# Mutations in a minibinder against a four helix bundle protein from Myxococcota

Target sequence: MENQKPGPGPGSYSVAGTGTPTGAEQILFDHEKLEVYVVAREFLEMTYPFLRRKMSRSLREQFERASLSIVANIAEGAGKTSRADKQRLYEIGRGSTTETAALLDAMRSREAIAVEEYQRARSLLIRVKQMLSRLSGPPRST

Starting binder sequence: SLAQDQRDARILEKYIRLLEETAEFFRGEGASEATRRFIEDAIEKNRRLLRRLRAKVARGEARGDP

All structures and outcomes described here are predictions from computer models, and none has been checked by experiment.

## Step 1: Y to W at position 15

With Y to W at position 15, in the binder's first helix, the design ranks worse than the start. Y15 lies against target K33, L34, Y37, I74, A75 and A78, and hydrogen bonds to the K33 backbone. Tryptophan may be too bulky for this enclosed site, although the variant is not placed reliably enough to show its contacts.

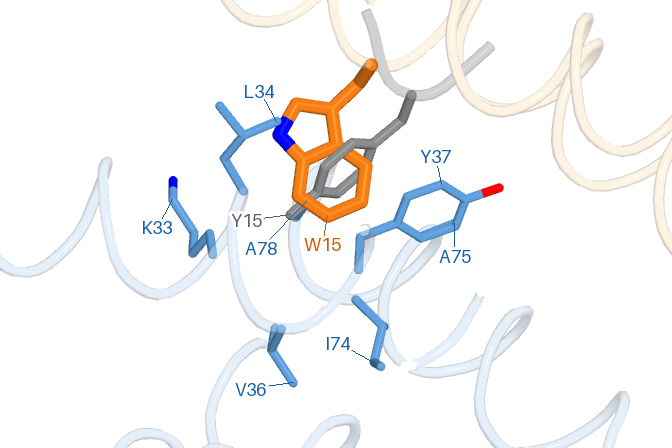
Y to W at position 15 near target K33, L34, Y37 and A75, with the old side chain in gray, the new one in orange and target residues in blue. In every panel, a dashed line is a polar contact in that particular model; some don't hold up in repeat predictions, and the text doesn't count them.

## Step 2: R to Y at position 7, Y to W at position 15, L to W at position 19

Together, these first-helix mutations are strongly disfavored by the calculation. In the starting binder, R7 touches target Q26, while L19 sits against target Y37 and A75. Tryptophans a helical turn apart could crowd the surface that Y15 and L19 share, but the binding mode is uncertain and the effects cannot be separated.

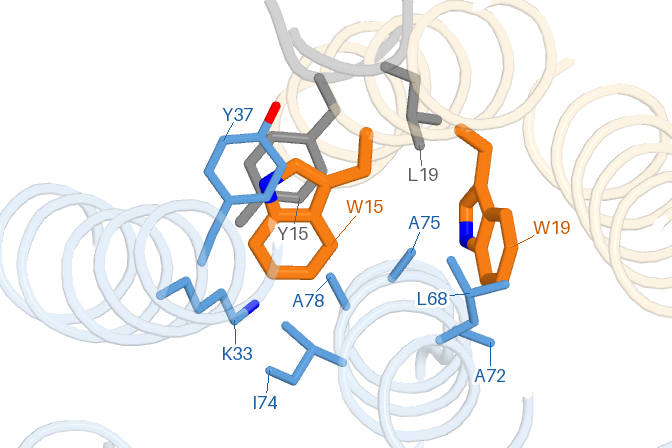
Y to W at position 15 and L to W at position 19, beside target K33, Y37 and A75.

## Step 3: Q to H at position 4

Q to H near the start of the first helix is predicted to be harmless but brings no gain, so it is not kept. Binder Q4 has no lasting contact with the target, and H4 only grazes target Q26, as fits a position at the edge of the interface.

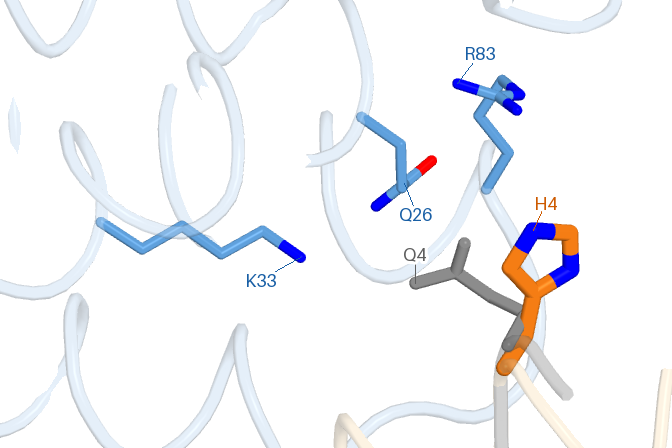
Q to H at position 4, with target Q26, K33 and R83.

## Step 4: K to V at position 14

The modelled interaction is essentially unchanged by K to V in the first helix, and the starting design remains the running best. Both side chains rest against target L34. This suggests that the contact relies on the hydrocarbon part of the binder's lysine, with little need for its charge.

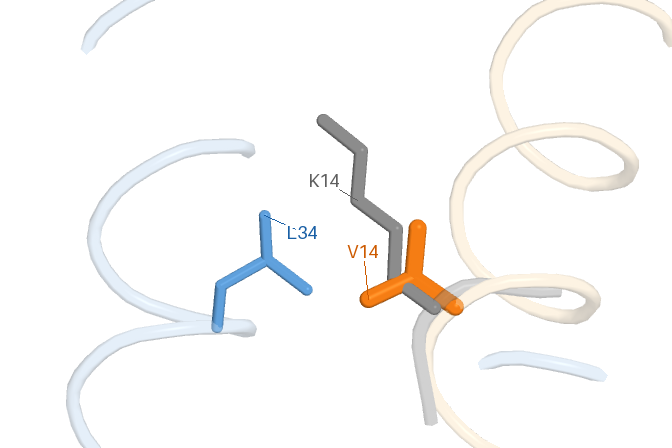
K to V at position 14, next to target L34.

## Step 5: L to I at position 18

L to I in the first helix gives a design expected to be a much weaker binder. Binder L18 lies against target Y37, whereas the I18 variant has no dependable placement. Isoleucine is equally large and similarly hydrophobic, so its branch next to the backbone may be what suits this helical position poorly.

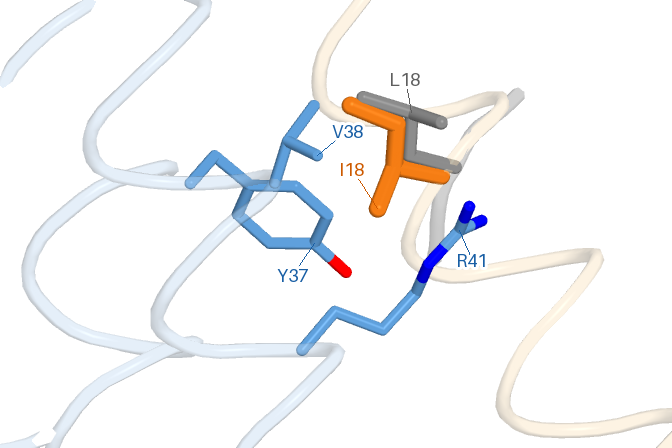
L to I at position 18, overlaid on the earlier design's pose near target Y37, V38 and R41.

## Step 6: L to A at position 49

The modelled interaction gets stronger with L to A in the second helix, and this variant becomes the running best. Binder L49 presses against target E76, while A49 makes only light contact with target G79. Removing a large nonpolar group from beside a carboxylate may relieve a poor match, and alanine is well suited to a helix.

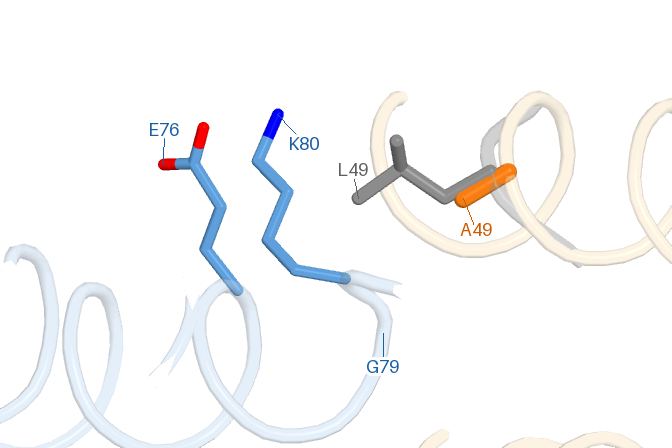
L to A at position 49, with target E76, G79 and K80.

## Step 7: T to L at position 22, F to W at position 38, D to E at position 65

This combination ranks far worse than the running best. Before the mutations, binder T22 in the first helix hydrogen bonds to target Y37, F38 in the second covers target L68 and A72, and D65 in the tail has no persistent contact. Leucine cannot supply threonine's hydroxyl, but without a trustworthy model of the complex the cause stays open.

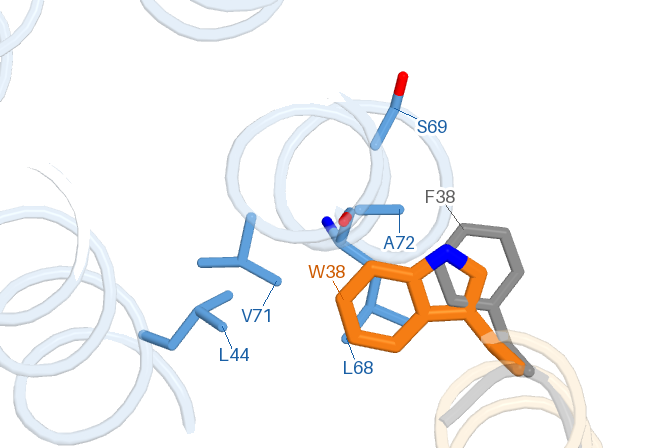
F to W at position 38, overlaid on the earlier design's pose near target L68, V71 and A72.

## Step 8: F to W at position 38

On its own, F to W leaves the ranking about where it was and is not carried forward. Binder W38 retains the contacts with target L68 and A72 and also reaches V71, so this nonpolar patch appears to accept either ring. The loss in step 7 therefore probably involves the mutations at 22 or 65, alone or in combination with W38.

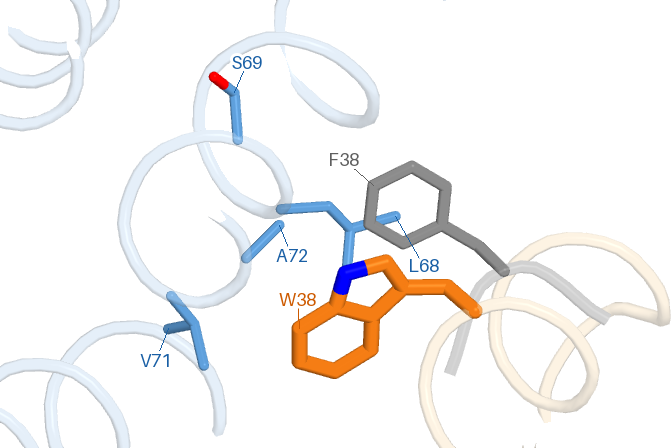
F to W at position 38, against target L68, V71 and A72.

## Step 9: Q to L at position 4, Y to H at position 15, L to T at position 18

These first-helix mutations are predicted to be very harmful as a set, and the variant's position on the target is unresolved. Binder Q4 is peripheral, but Y15 and L18 both touch target Y37, and both become smaller and more polar. Threonine also branches next to the backbone, like the isoleucine of step 5, though no single mutation can be blamed.

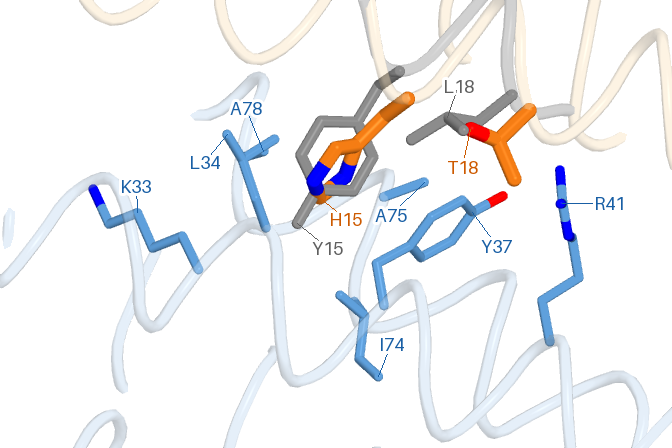
Y to H at position 15 and L to T at position 18, near target L34, Y37 and R41.

## Step 10: R to E at position 7, Y to F at position 15, N to Q at position 46

The calculation neither favors nor disfavors this set, and the running best stands. In that design binder R7 forms a salt bridge with target D30, which E7 replaces with a close approach of like charges. F15 keeps the nonpolar contacts of Y15 but loses the hydrogen bond to target K33.

In the second helix, binder Q46 touches target E76 where N46 touched A75. Binder L18 also gains a backbone hydrogen bond involving target Y37. Gains and losses may be cancelling.

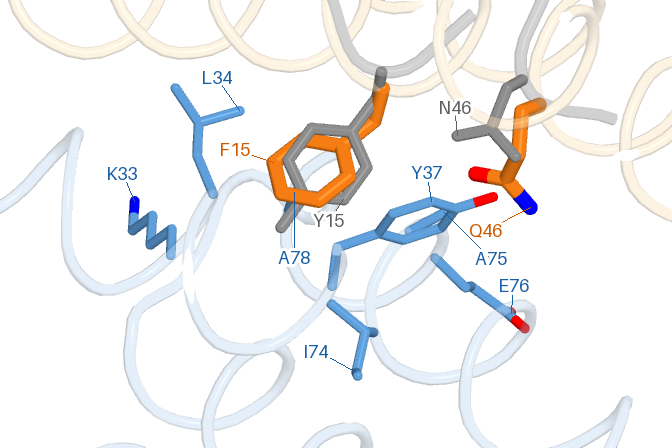
Y to F at position 15 and N to Q at position 46, with target K33, Y37, A75 and E76.

## Step 11: G to V at position 30

With G to V in the loop between the binder's helices, the design ranks much worse. Binder G30 has no stable target contact and the variant cannot be positioned with confidence, so contacts do not explain the result. The turn may need a backbone shape that glycine adopts easily and valine does not.

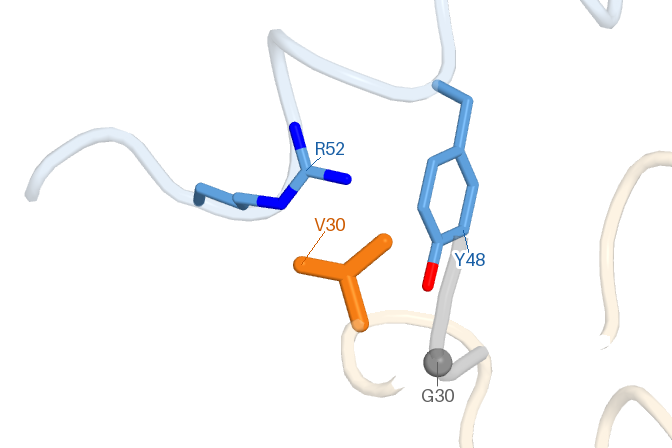
G to V at position 30, overlaid on the earlier design's pose near target Y48 and R52.

## Step 12: L to T at position 18, E to M at position 29, I to L at position 39

A much weaker binder is expected from these mutations, and no clear binding mode emerges. In the running best, L18 touches target Y37, I39 in the second helix touches target L68, and E29, at the end of the first, lies against target Y48 and forms a salt bridge with R52. Methionine cannot make that charge pair, but the change at the sensitive position 18 could also account for the loss.

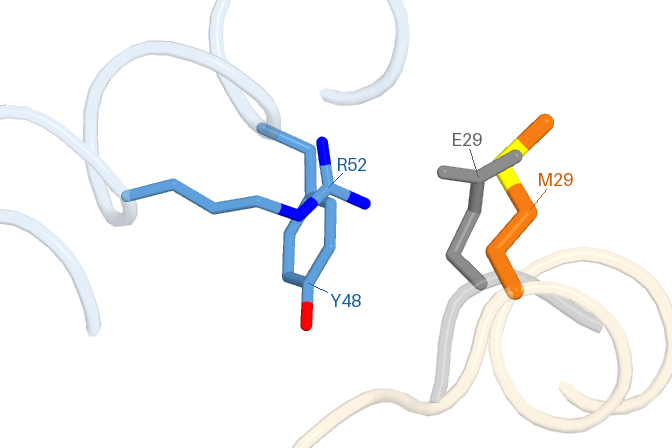
E to M at position 29, overlaid on the earlier design's pose beside target Y48 and R52.

## Step 13: K to L at position 45

K to L in the second helix makes the modelled interaction far weaker. Binder K45 forms a salt bridge with target E76, which leucine cannot do. The new contacts are uncertain, but the result agrees with step 6 in suggesting that leucine is a poor neighbor for this glutamate.

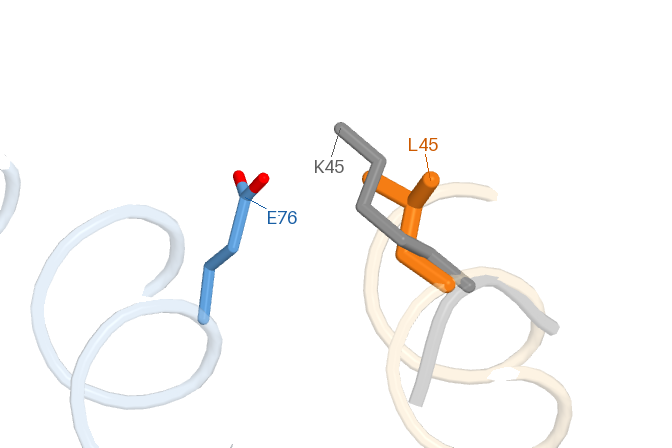
K to L at position 45, overlaid on the earlier design's pose next to target E76.

## Step 14: A to V at position 42

A to V in the second helix is strongly favored by the calculation, and the variant, which retains A49, becomes the running best. Binder A42 makes no consistent target contact, whereas V42 reaches target A72. The added methyl groups probably fill a gap over this small residue, extending the nonpolar patch that binder F38 covers a turn away.

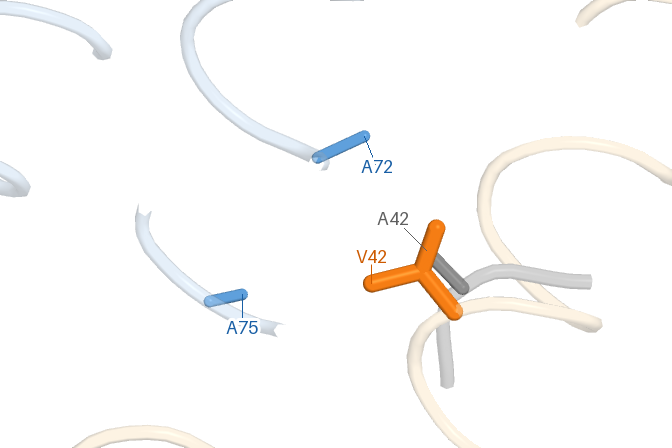
A to V at position 42, facing target A72 and A75.

## Step 15: L to D at position 18, F to Q at position 26, F to L at position 38

The design carrying these mutations ranks far below the running best and has no well-defined placement. They alter binder L18 against target Y37, F26 against target L44, Y48 and L68, and F38 against target L68 and A72. Adding a charge and removing aromatic rings probably erodes the hydrophobic center of the interface, though each mutation's share is unknown.

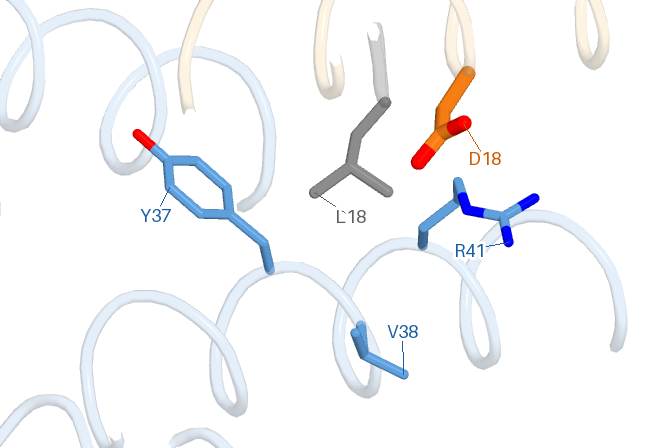
L to D at position 18, with target Y37, V38 and R41.

## Step 16: R to E at position 7

Made alone, R to E is predicted to be very harmful. The salt bridge from binder R7 to target D30 gives way to neighboring negative charges. Binder L12, L19 and T35 also lose their contacts with target A78, A75 and L68, respectively, which suggests that the repulsion shifts the binder as a whole.

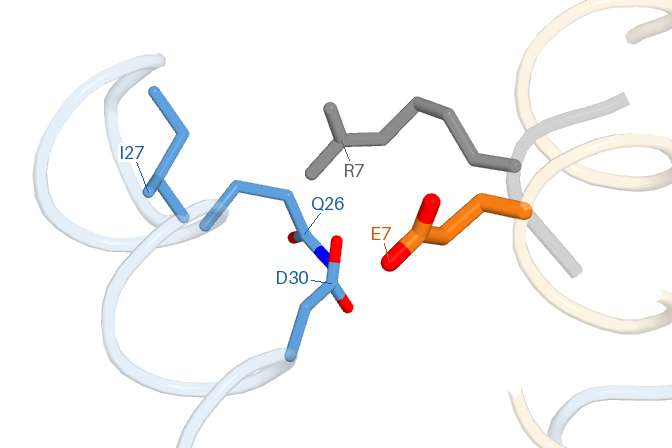
R to E at position 7, near target Q26, I27 and D30.

## Step 17: R to E at position 7, Y to A at position 15, R to P at position 17

With these first-helix mutations the modelled interaction gets stronger, and all are kept in a new running best. Binder E7 touches target D30 despite their like charges. A15 retains only the Y37 contact from the broad footprint of Y15, and neither R17 nor P17 engages the target steadily.

Elsewhere, binder D8 gains salt bridges with target K33 and K86, and I11 moves from target D30 to K33. Binder L12 loses target G79, and L18 loses Y37. The smaller A15, or a bend caused by proline, may let the helix settle differently and offset the repulsion. Neither mutation is tested alone, so the credit belongs to the combination.

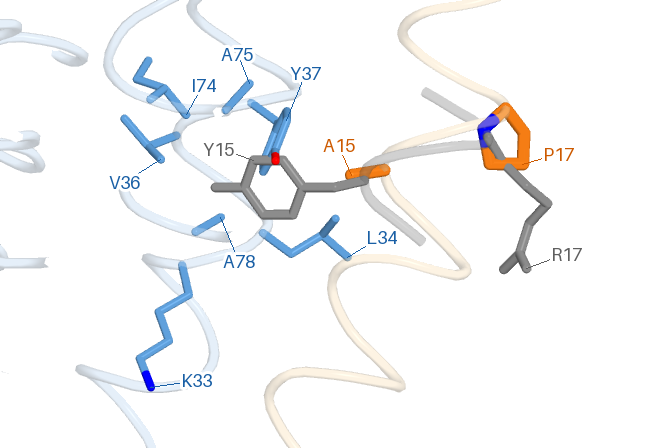
Y to A at position 15 and R to P at position 17, with target K33, L34, Y37 and A75.

## The final design

The best design overall is that of step 17, carrying E7, A15, P17, V42 and A49. It ranks far better than the start, and its interface is predicted with confidence.

Final binder sequence: SLAQDQEDARILEKAIPLLEETAEFFRGEGASEATRRFIEDVIEKNRRALRRLRAKVARGEARGDP

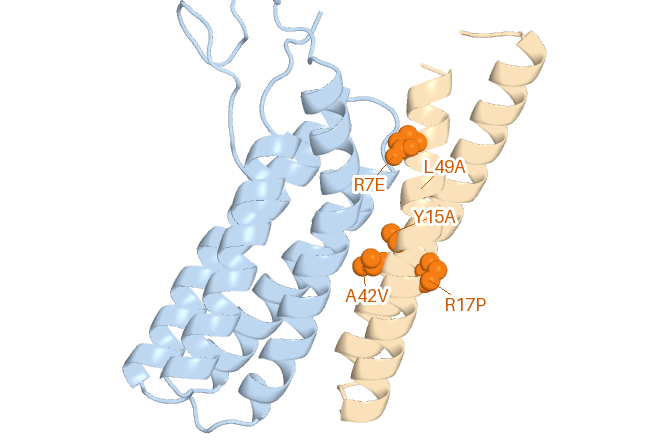
The final complex, with the target in pale blue, the binder in pale orange and side chains that differ from the start as orange spheres.

## What the predictions favor against this target

The predictions favor nonpolar cover for target L44, Y48, L68 and A72, supplied by binder F25, F26, F38 and V42. Valine at 42 gives the largest gain from a single mutation, and position 38 accepts either F or W. Binder I11, A15 and L19 continue this surface over target L34 and Y37. Leucine is preferred at 18, where it finally lies against target R41, and alanine is preferred to leucine at 49, by target G79.

Complementary charges border these contacts. Binder K45 pairs with target E76, E21 with R41, E29 with R52, and D8 with K33 and K86, though among these only K45 is tested alone. Binder T22, T35 and N46 add hydrogen bonds in the final model.

The calculations disfavor tryptophan at binder position 15, isoleucine at 18, valine in place of the loop glycine at 30, and leucine next to target E76. Opposite target D30, arginine is much preferred to glutamate when position 7 alone changes. E7 is tolerated only alongside other mutations, so the final E7, A15 and P17 are best treated as a set.